Mutations in a minibinder against a Chloroflexota HEPN domain protein

The surface covered by the binder was built mostly from helices, with a stretch of loop along one side. It belonged to a HEPN domain-containing protein from Chloroflexota, and it mixed aliphatic and aromatic side chains with polar and charged ones. The binder was a chain of 69 residues in which two helices were joined by an acidic linker.

Target sequence: MKENARFLLDKAQQAIGAAESLLRDGYRDFSAGRAYYAMFYTAEALLAEKELEFKKHVGVHRAFAEHYIKPRIFDKKYYQWLVATFNSRLVGDYAIRTEFDDDEVQGWIEQAKEFLNKAREFLENDPAGIREQSV

Starting binder sequence: QKKKPSEKQKERYEEILNKIMKEIKKGLFNDDDDDDDDDDDDNDDFLEWALETYEKSLKKRLEKWLRSQ

In silico complex, binder last:
């Protein structure tokens, strides 16, 4: 695993911790933002292993989908989760703020944990039946 | 019971949807040019799927917002 990828996985783990703390204190919008960033850093880590990096969020989303979802290395649900959390932030920026309840944000945190665990397992891989990356 | 949104609510829904999708298309195509015509092939199909993924998720969120009004 490349050093940049490991750094980004660590940032994703820190974002999950922040999301949990913020949700506990009742800051649902801020917690949702950290859950998105946990997924975003996870996608960036996967791309960093291929020596790819992008300046814009949607560029990261596209590259993750192209390099990991299109070839079916990761389940398409991970792309859908990344997009859903991103869109939820944008709706808050352009419209009347929507209310997120605790269960919804908790679900996003758990999705971020699953995605991070899958990516860490893939990048560090000890082969629980996962092939080495070879695109 | 009438659950249909008012014309003003429909107008707000469309405005928000269009604004956000415009920003997403700018990021998805990134370089000043862009073009959705079929100039390519499987890449166009994949980009259409990616764009549909954003739009489908965004519509679900906005429909939830509309239902809460």
């Amino acid at each position: 695993m490349k050093e940049n990828a490991r750094f980004l996985l660590d940032k994703a783990q820190q974002a999950i911790g922040a999301a949990e703390s913020l949700l506990r204190d009742g800051y649902r919008d801020f917690s949702a933002g950290r859950a998105y960033y946990a997924m975003f850093y996870t996608a960036e880590a996967l791309l960093a292993e291929k020596e790819l990096e992008f300046k814009k969020h949607v560029g990261v989303h596209r590259a993750f989908a192209e390099h990991y979802i299109k070839p079916r290395i990761f389940d398409k649900k991970y792309y859908q989760w990344l997009v859903a959390t991103f869109n939820s932030r944008l709706v808050g920026d352009y419209a009347i703020r929507t209310e997120f309840d605790d269960d919804e944000v908790q679900g996003w945190i758990e999705q971020a944990k699953e995605f991070l665990n899958k990516a860490r397992e893939f990048l560090e891989n000890d082969p629980a039946g996962i092939r080495e990356q070879s695109v | 019971q009438k659950k249909k949104p008012s014309e003003k609510q429909k107008e707000r829904y469309e405005e928000i949807l269009n604004k956000i999708m415009k920003e997403i298309k700018k990021g998805l195509f990134n370089d000043d040019d862009d073009d959705d015509d079929d100039d390519d092939d499987d890449n166009d199909d994949f980009l259409e799927w990616a764009l549909e993924t954003y739009e489908k998720s965004l519509k679900k969120r906005l429909e939830k917002w509309l239902r809460s009004q």

All structures and outcomes here were computed, with changes in binding read from how a structure prediction model scored each variant's interface, and nothing was measured.

At the start, the binder's first helix laid I16, K19 and I20 against a patch formed by target L90, V91, Y94 and A95, while binder L28 met target V58 and R62. The second helix ran from F46, beside target A65, E66 and K70, to W65, beside target I96 and T98. Each round mutated the working design, the best binder up to that point, and was compared with it.

1. The mutation E23Y, in the first helix, raised predicted affinity. The glutamate had only grazed target Y94, whereas the tyrosine packed against target F86 and L90. An aromatic ring can cover nonpolar side chains without the cost of stripping water from a carboxylate, which probably explains the gain. The variant became the working design.

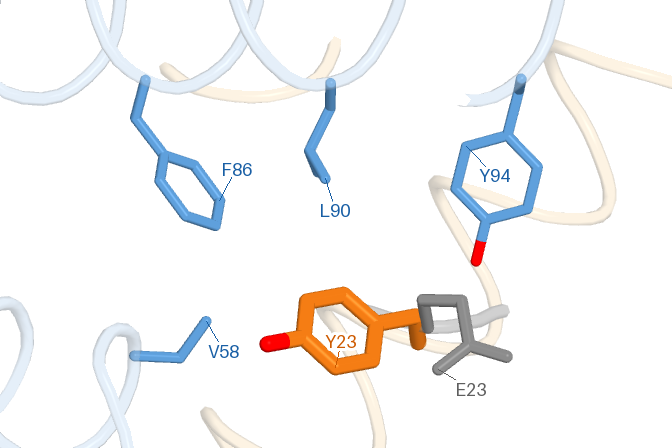
Binder mutation E23Y beside target V58, F86, L90 and Y94, with the old side chain in gray, the new one in orange and the target's residues in blue. The close-ups each come from a single predicted structure, whose polar contacts are dashed; a bond that most other predictions lack is treated as absent in the text.

2. A50M, in the second helix, was predicted to stabilize the complex. Alanine had reached only target Y79. Methionine kept that contact and extended to target R62 and A65, suggesting that its long, flexible chain filled space a methyl group had left empty. Elsewhere, binder I16 gained contact with target I96, and binder F46 with target I69. M50 was carried forward.

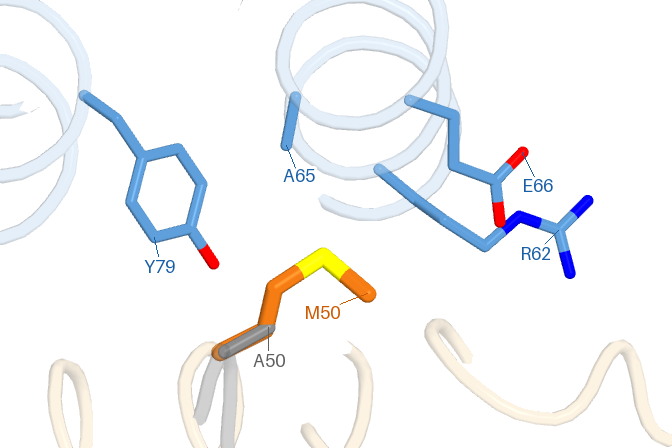
Binder mutation A50M with target R62, A65, E66 and Y79.

3. With D34E, predicted binding was essentially unchanged. Position 34 lay in the binder's linker, and neither acid made a lasting contact with the target. The mutation kept the charge and added a single methylene group away from the interface, and it was not adopted in this round.

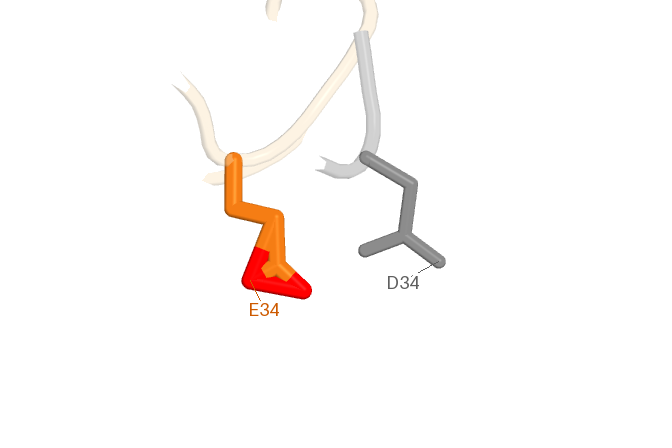
Binder mutation D34E, with no target residue near enough to be drawn.

4. The combination I16V/D34E/R61L was superior by the score. In the first helix, valine packed on target Y94 and I96 just as isoleucine had, and E34 again had no steady partner. In the second helix, R61 had lain against target V91, F100 and W108 and formed a salt bridge with target E104. Leucine gave up the bridge and settled against target N87, S88 and F100, while binder L62 gained contact with target I96. A compact nonpolar side chain may have suited this site better than a long charged one, particularly as binder K64 also paired with target E104. However, neither R61L nor I16V was tested alone, so the credit could not be assigned. All three mutations entered the working design.

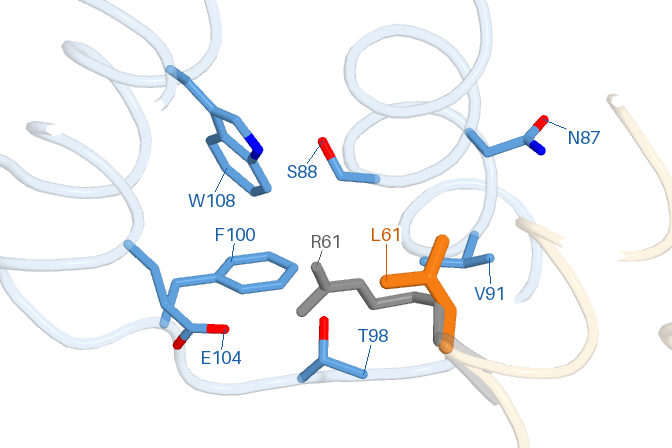
Binder mutation R61L among target N87, S88, V91, T98, F100, E104 and W108.

5. K64R left predicted affinity about where it was. Near the end of the second helix, the lysine formed a hydrogen bond to the backbone of target E99 and a salt bridge with target E104. Arginine reproduced both and added packing on target T98 and F100. Either positive side chain apparently served, and K64 stayed.

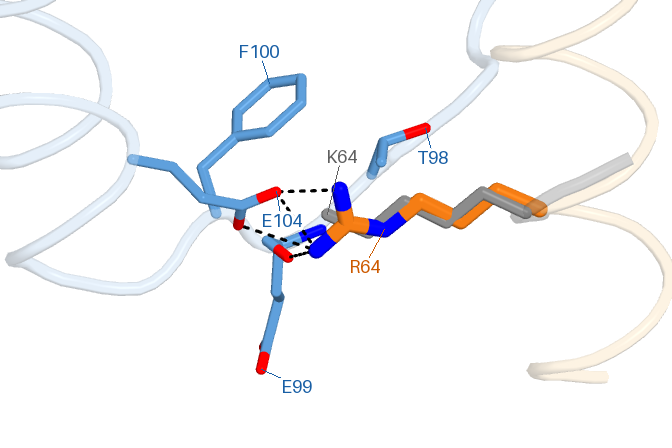
Binder mutation K64R with target T98, E99, F100 and E104.

6. K19L, in the first helix, was predicted neither to stabilize nor to destabilize the complex. Both residues packed on target Y94. The methylene groups of lysine can lie against an aromatic ring much as leucine does, so the exchange probably offered nothing new. The lysine was retained.

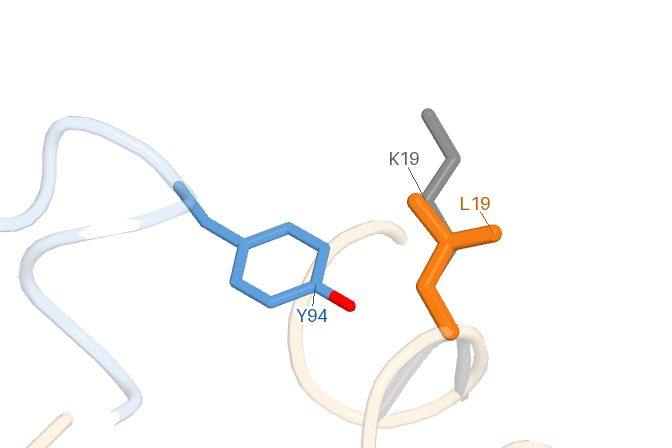
Binder mutation K19L next to target Y94.

7. For L28W/L61I/W65Y, predicted binding was reduced. Late in the first helix, L28 had packed on target V58 and R62 and hydrogen-bonded to R62 through its own backbone. Tryptophan kept only the packing on R62. In the second helix, I61 still met target N87 and S88 but traded F100 for V91, and Y65 added target T98 to the existing contact with I96. Binder Y54 and L58 gained contacts with target V58 and N87, respectively. The losses at positions 28 and 61 were both plausible causes, but this round could not separate them. The set was discarded.

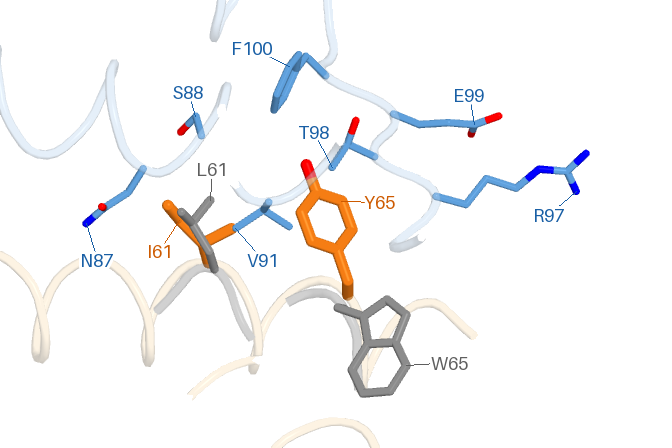
Binder mutations L61I and W65Y with target N87, S88, V91, R97, T98, E99 and F100.

8. L28Q/S57A/K64R gave a lower predicted affinity. Glutamine at 28 preserved the packing and backbone hydrogen bond with target R62 but no longer reached V58. Alanine at 57, midway along the second helix, lost the serine's hydrogen bond to target N87 and rested on A84 instead. R64 kept the bonds to target E99 and E104 and also touched F100. Since K64R had been neutral alone, the cost more likely came from one or both of the other mutations. None was kept.

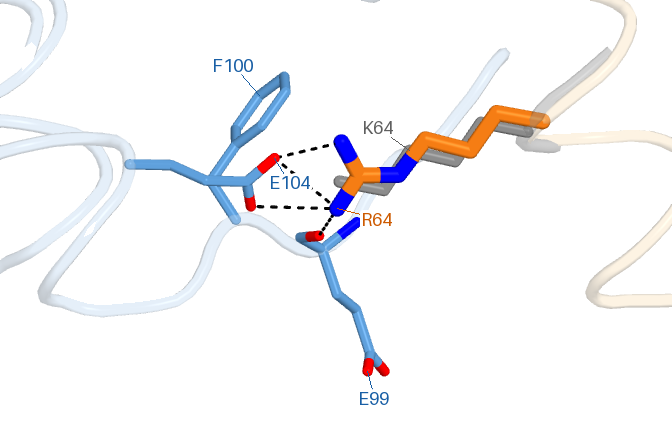
Binder mutation K64R beside target E99, F100 and E104.

9. Q9S was level with the working design by the score. This position, early in the first helix, had no persistent contact with the target as either glutamine or serine. Shortening a polar side chain outside the interface had little to act on, and Q9 remained.

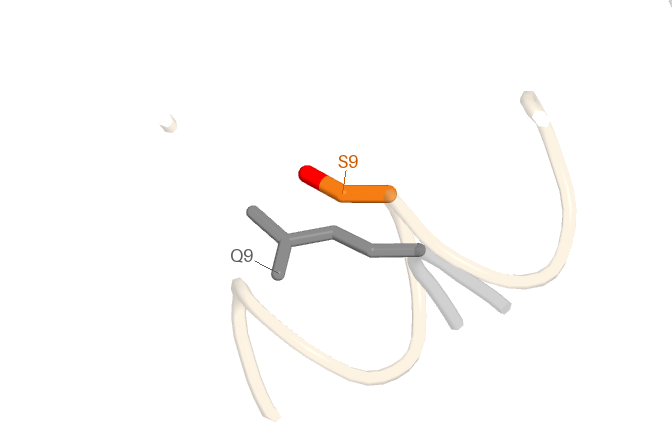
Binder mutation Q9S, with no target residue close enough to appear.

10. Predicted binding held steady with N43V. Near the start of the second helix, the asparagine had hydrogen-bonded to target K70, whereas valine made no stable contact. Hydrogen bonds at the rim of an interface compete with water and often contribute little, which may be why this one was dispensable. The working design kept N43.

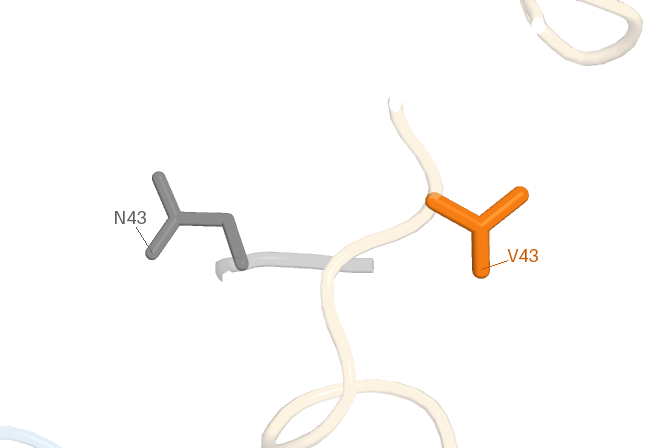
Binder mutation N43V, with the old binder laid onto the new pose and no target residue within drawing range.

11. G27Q/F29Y/D42M made no appreciable difference to predicted affinity. In the first helix, glutamine at 27 packed on target V58, which glycine had only brushed, and position 29 stayed at the edge of target R62 with either ring. In the second helix, methionine lost the faint contact of D42 with target K70. These peripheral changes may each have been small or may have offset one another, and they were not carried forward.

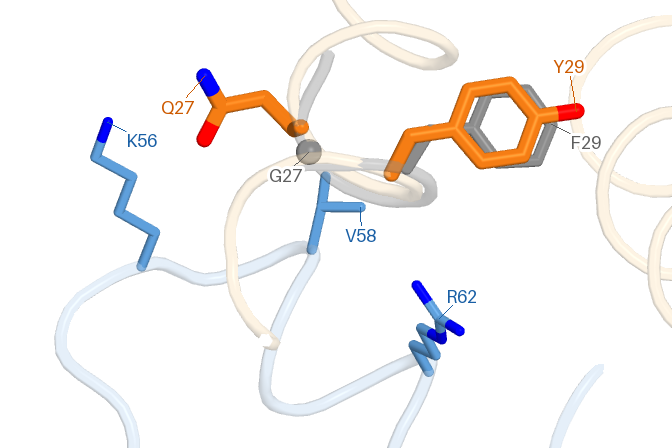
Binder mutations G27Q and F29Y near target K56, V58 and R62.

12. V16F/F46L/S57G was predicted to destabilize the complex. Phenylalanine at 16 held on to target I96 but lost Y94. Leucine at 46 kept target A65, E66 and K70 but fell short of I69. Glycine at 57, which has no hydroxyl and tends to weaken helices, scarcely met target N87. Binder I20 also lost target V91, although binder L61 picked it up and binder L58 gained target N87. Each mutation removed an interaction, so none could be singled out, and all were dropped.

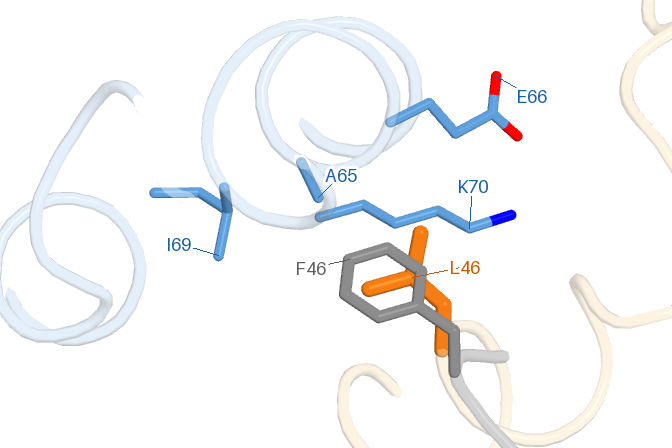
Binder mutation F46L against target A65, E66, I69 and K70.

13. After I24L, in the first helix, predicted binding was much the same. Isoleucine had made glancing contact with target V58 and F86, and leucine added equally light contacts with N87 and L90. The two isomers share size and nonpolar character, and the site appeared to accept either. I24 was left in place.

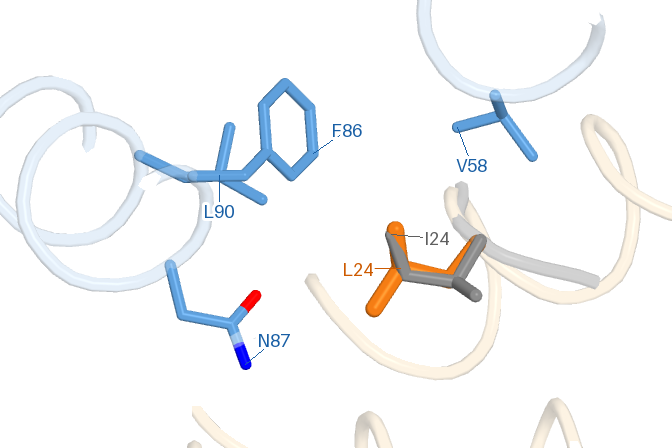
Binder mutation I24L with target V58, F86, N87 and L90.

14. L47F scored on a par with the working design. The leucine, in the second helix, had only skimmed target E66, and phenylalanine found no consistent partner. The larger ring thus added no packing, and it was not taken up.

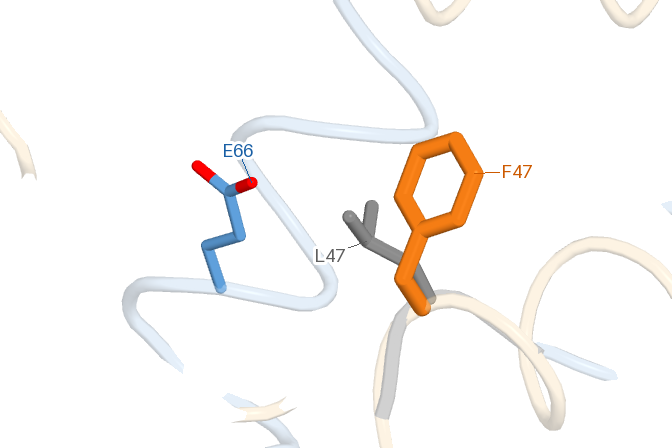
Binder mutation L47F near target E66.

15. L47I had no clear effect on predicted affinity. Isoleucine lost the marginal contact with target E66 and formed no other. Taken with the previous round, this suggested that position 47 contributed little to recognition, at least among nonpolar residues. Leucine stayed.

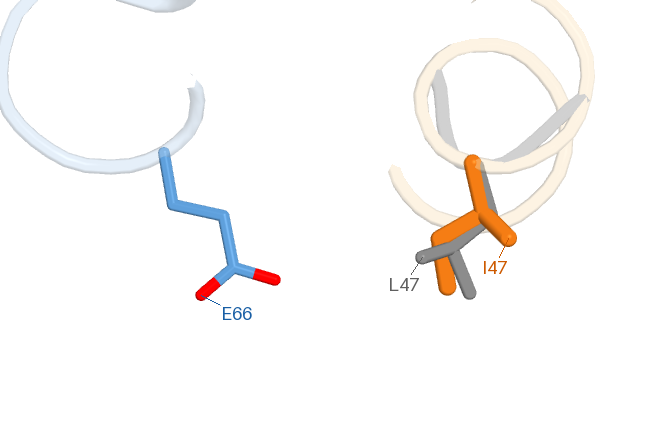
Binder mutation L47I near target E66.

16. Predicted affinity was lower with S57V. Valine packed on target A84 and N87 but could not replace the serine's hydrogen bond to N87. Here the position was changed alone, and the extra packing did not make up for what was lost. Alanine and glycine had lacked the same bond in two inferior combinations, so the simplest inference was that the hydroxyl mattered, although valine's branched shape may also have fitted the helix poorly. S57 was retained.

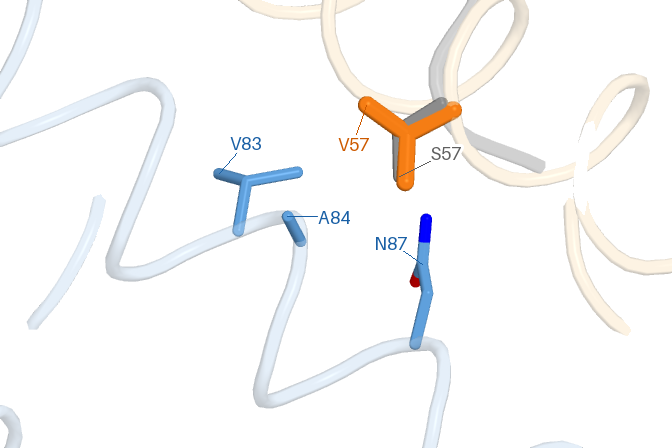
Binder mutation S57V with target V83, A84 and N87.

17. Y23D/T53L/K64M was inferior by the score. Aspartate at 23 gave up the tyrosine's packing on target L90 and only grazed Y94, much like the original glutamate. Leucine at 53, in the second helix, met the same target residues as threonine: Y79, Q80 and V83. Methionine at 64 packed on target F100 but lost both the hydrogen bond to the E99 backbone and the salt bridge with E104. Binder I20 also slipped off target V91. The first round made the acid at 23 a likely contributor, and losing the charge at 64 may have added to the cost. The variant was set aside.

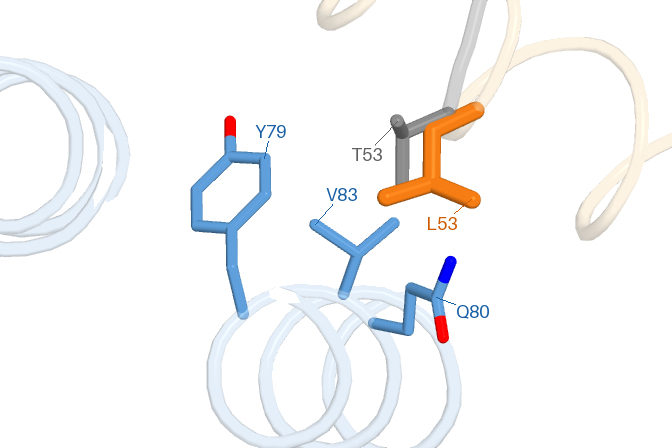
Binder mutation T53L against target Y79, Q80 and V83.

18. With M50Q, the predicted stability of the complex was about the same. Methionine had packed on target R62, A65 and Y79, with a hydrogen bond from its backbone to Y79. Glutamine lost R62 but kept the other two contacts and made a hydrogen bond to Y79. Since methionine had outdone alanine and glutamine matched it, reach seemed to matter more here than a strictly nonpolar side chain. M50 remained.

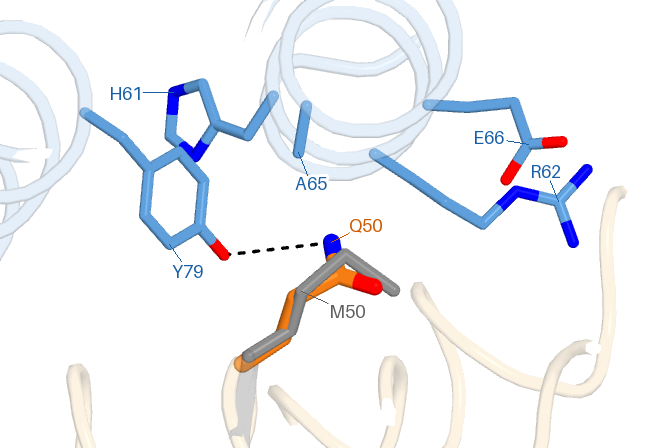
Binder mutation M50Q among target H61, R62, A65, E66 and Y79.

19. I24K sharply reduced predicted binding. Lysine packed on target V58 and F86, which isoleucine had only brushed, while binder I20 lost its contact with target V91. The contacts alone did not account for so large a drop. Given that leucine had been tolerated, a likely reason was the cost of placing a charge among nonpolar groups, which may also have disturbed the seating of the first helix. The mutation was rejected.

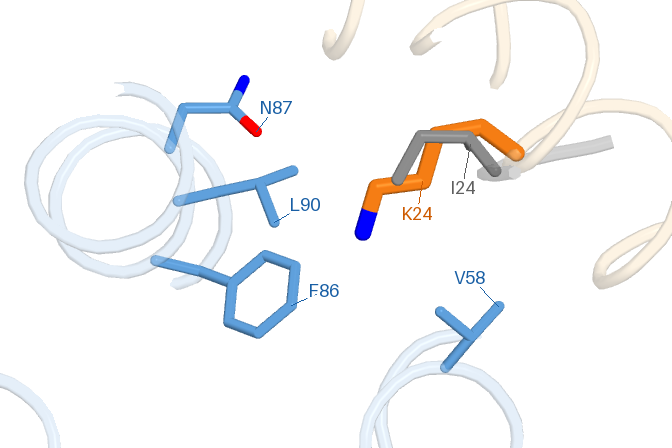
Binder mutation I24K with target V58, F86, N87 and L90.

The best design overall was the one reached in round 4, carrying I16V/E23Y/D34E/A50M/R61L. It was far superior to the starting binder by the score, and its interface was predicted with confidence.

Final binder sequence: QKKKPSEKQKERYEEVLNKIMKYIKKGLFNDDDEDDDDDDDDNDDFLEWMLETYEKSLKKLLEKWLRSQ

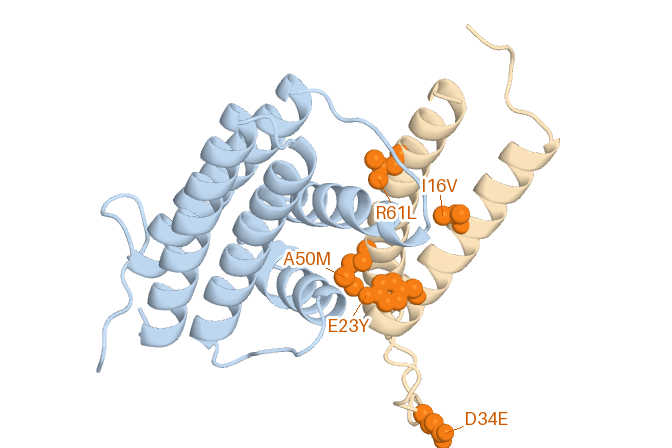
The whole final complex, with the target in pale blue, the binder in pale orange and the side chains that differ from the start as orange spheres.

On the binder's first helix, the predictions favored nonpolar cover for target L90, V91, Y94 and I96, supplied by V16, I20 and an aromatic ring at 23. Position 24 accepted isoleucine or leucine despite its light contacts. Leucine at 28 spanned target V58 and R62, though its replacements were tried only in combinations.

On the second helix, they favored a long side chain at 50, either methionine or glutamine, reaching target A65 and Y79, and a serine at 57 to bond with target N87. Lysine or arginine served at 64, facing target E104 and the E99 backbone. Leucine at 61 belonged to an improved combination but was never isolated. Binder F46, W49, T53, Y54 and W65 supplied much of the remaining packing, with Y54 also hydrogen-bonded to target H61 and N87, although their separate contributions were not established.

The predictions weighed most heavily against lysine at 24, and also against an acid at 23 and the loss of the hydroxyl at 57. The mutations tried at 9, 19, 34, 43 and 47 made little difference, and added contacts did not by themselves raise predicted affinity. The modelled target favored side chains that matched the chemistry of the patch beneath them.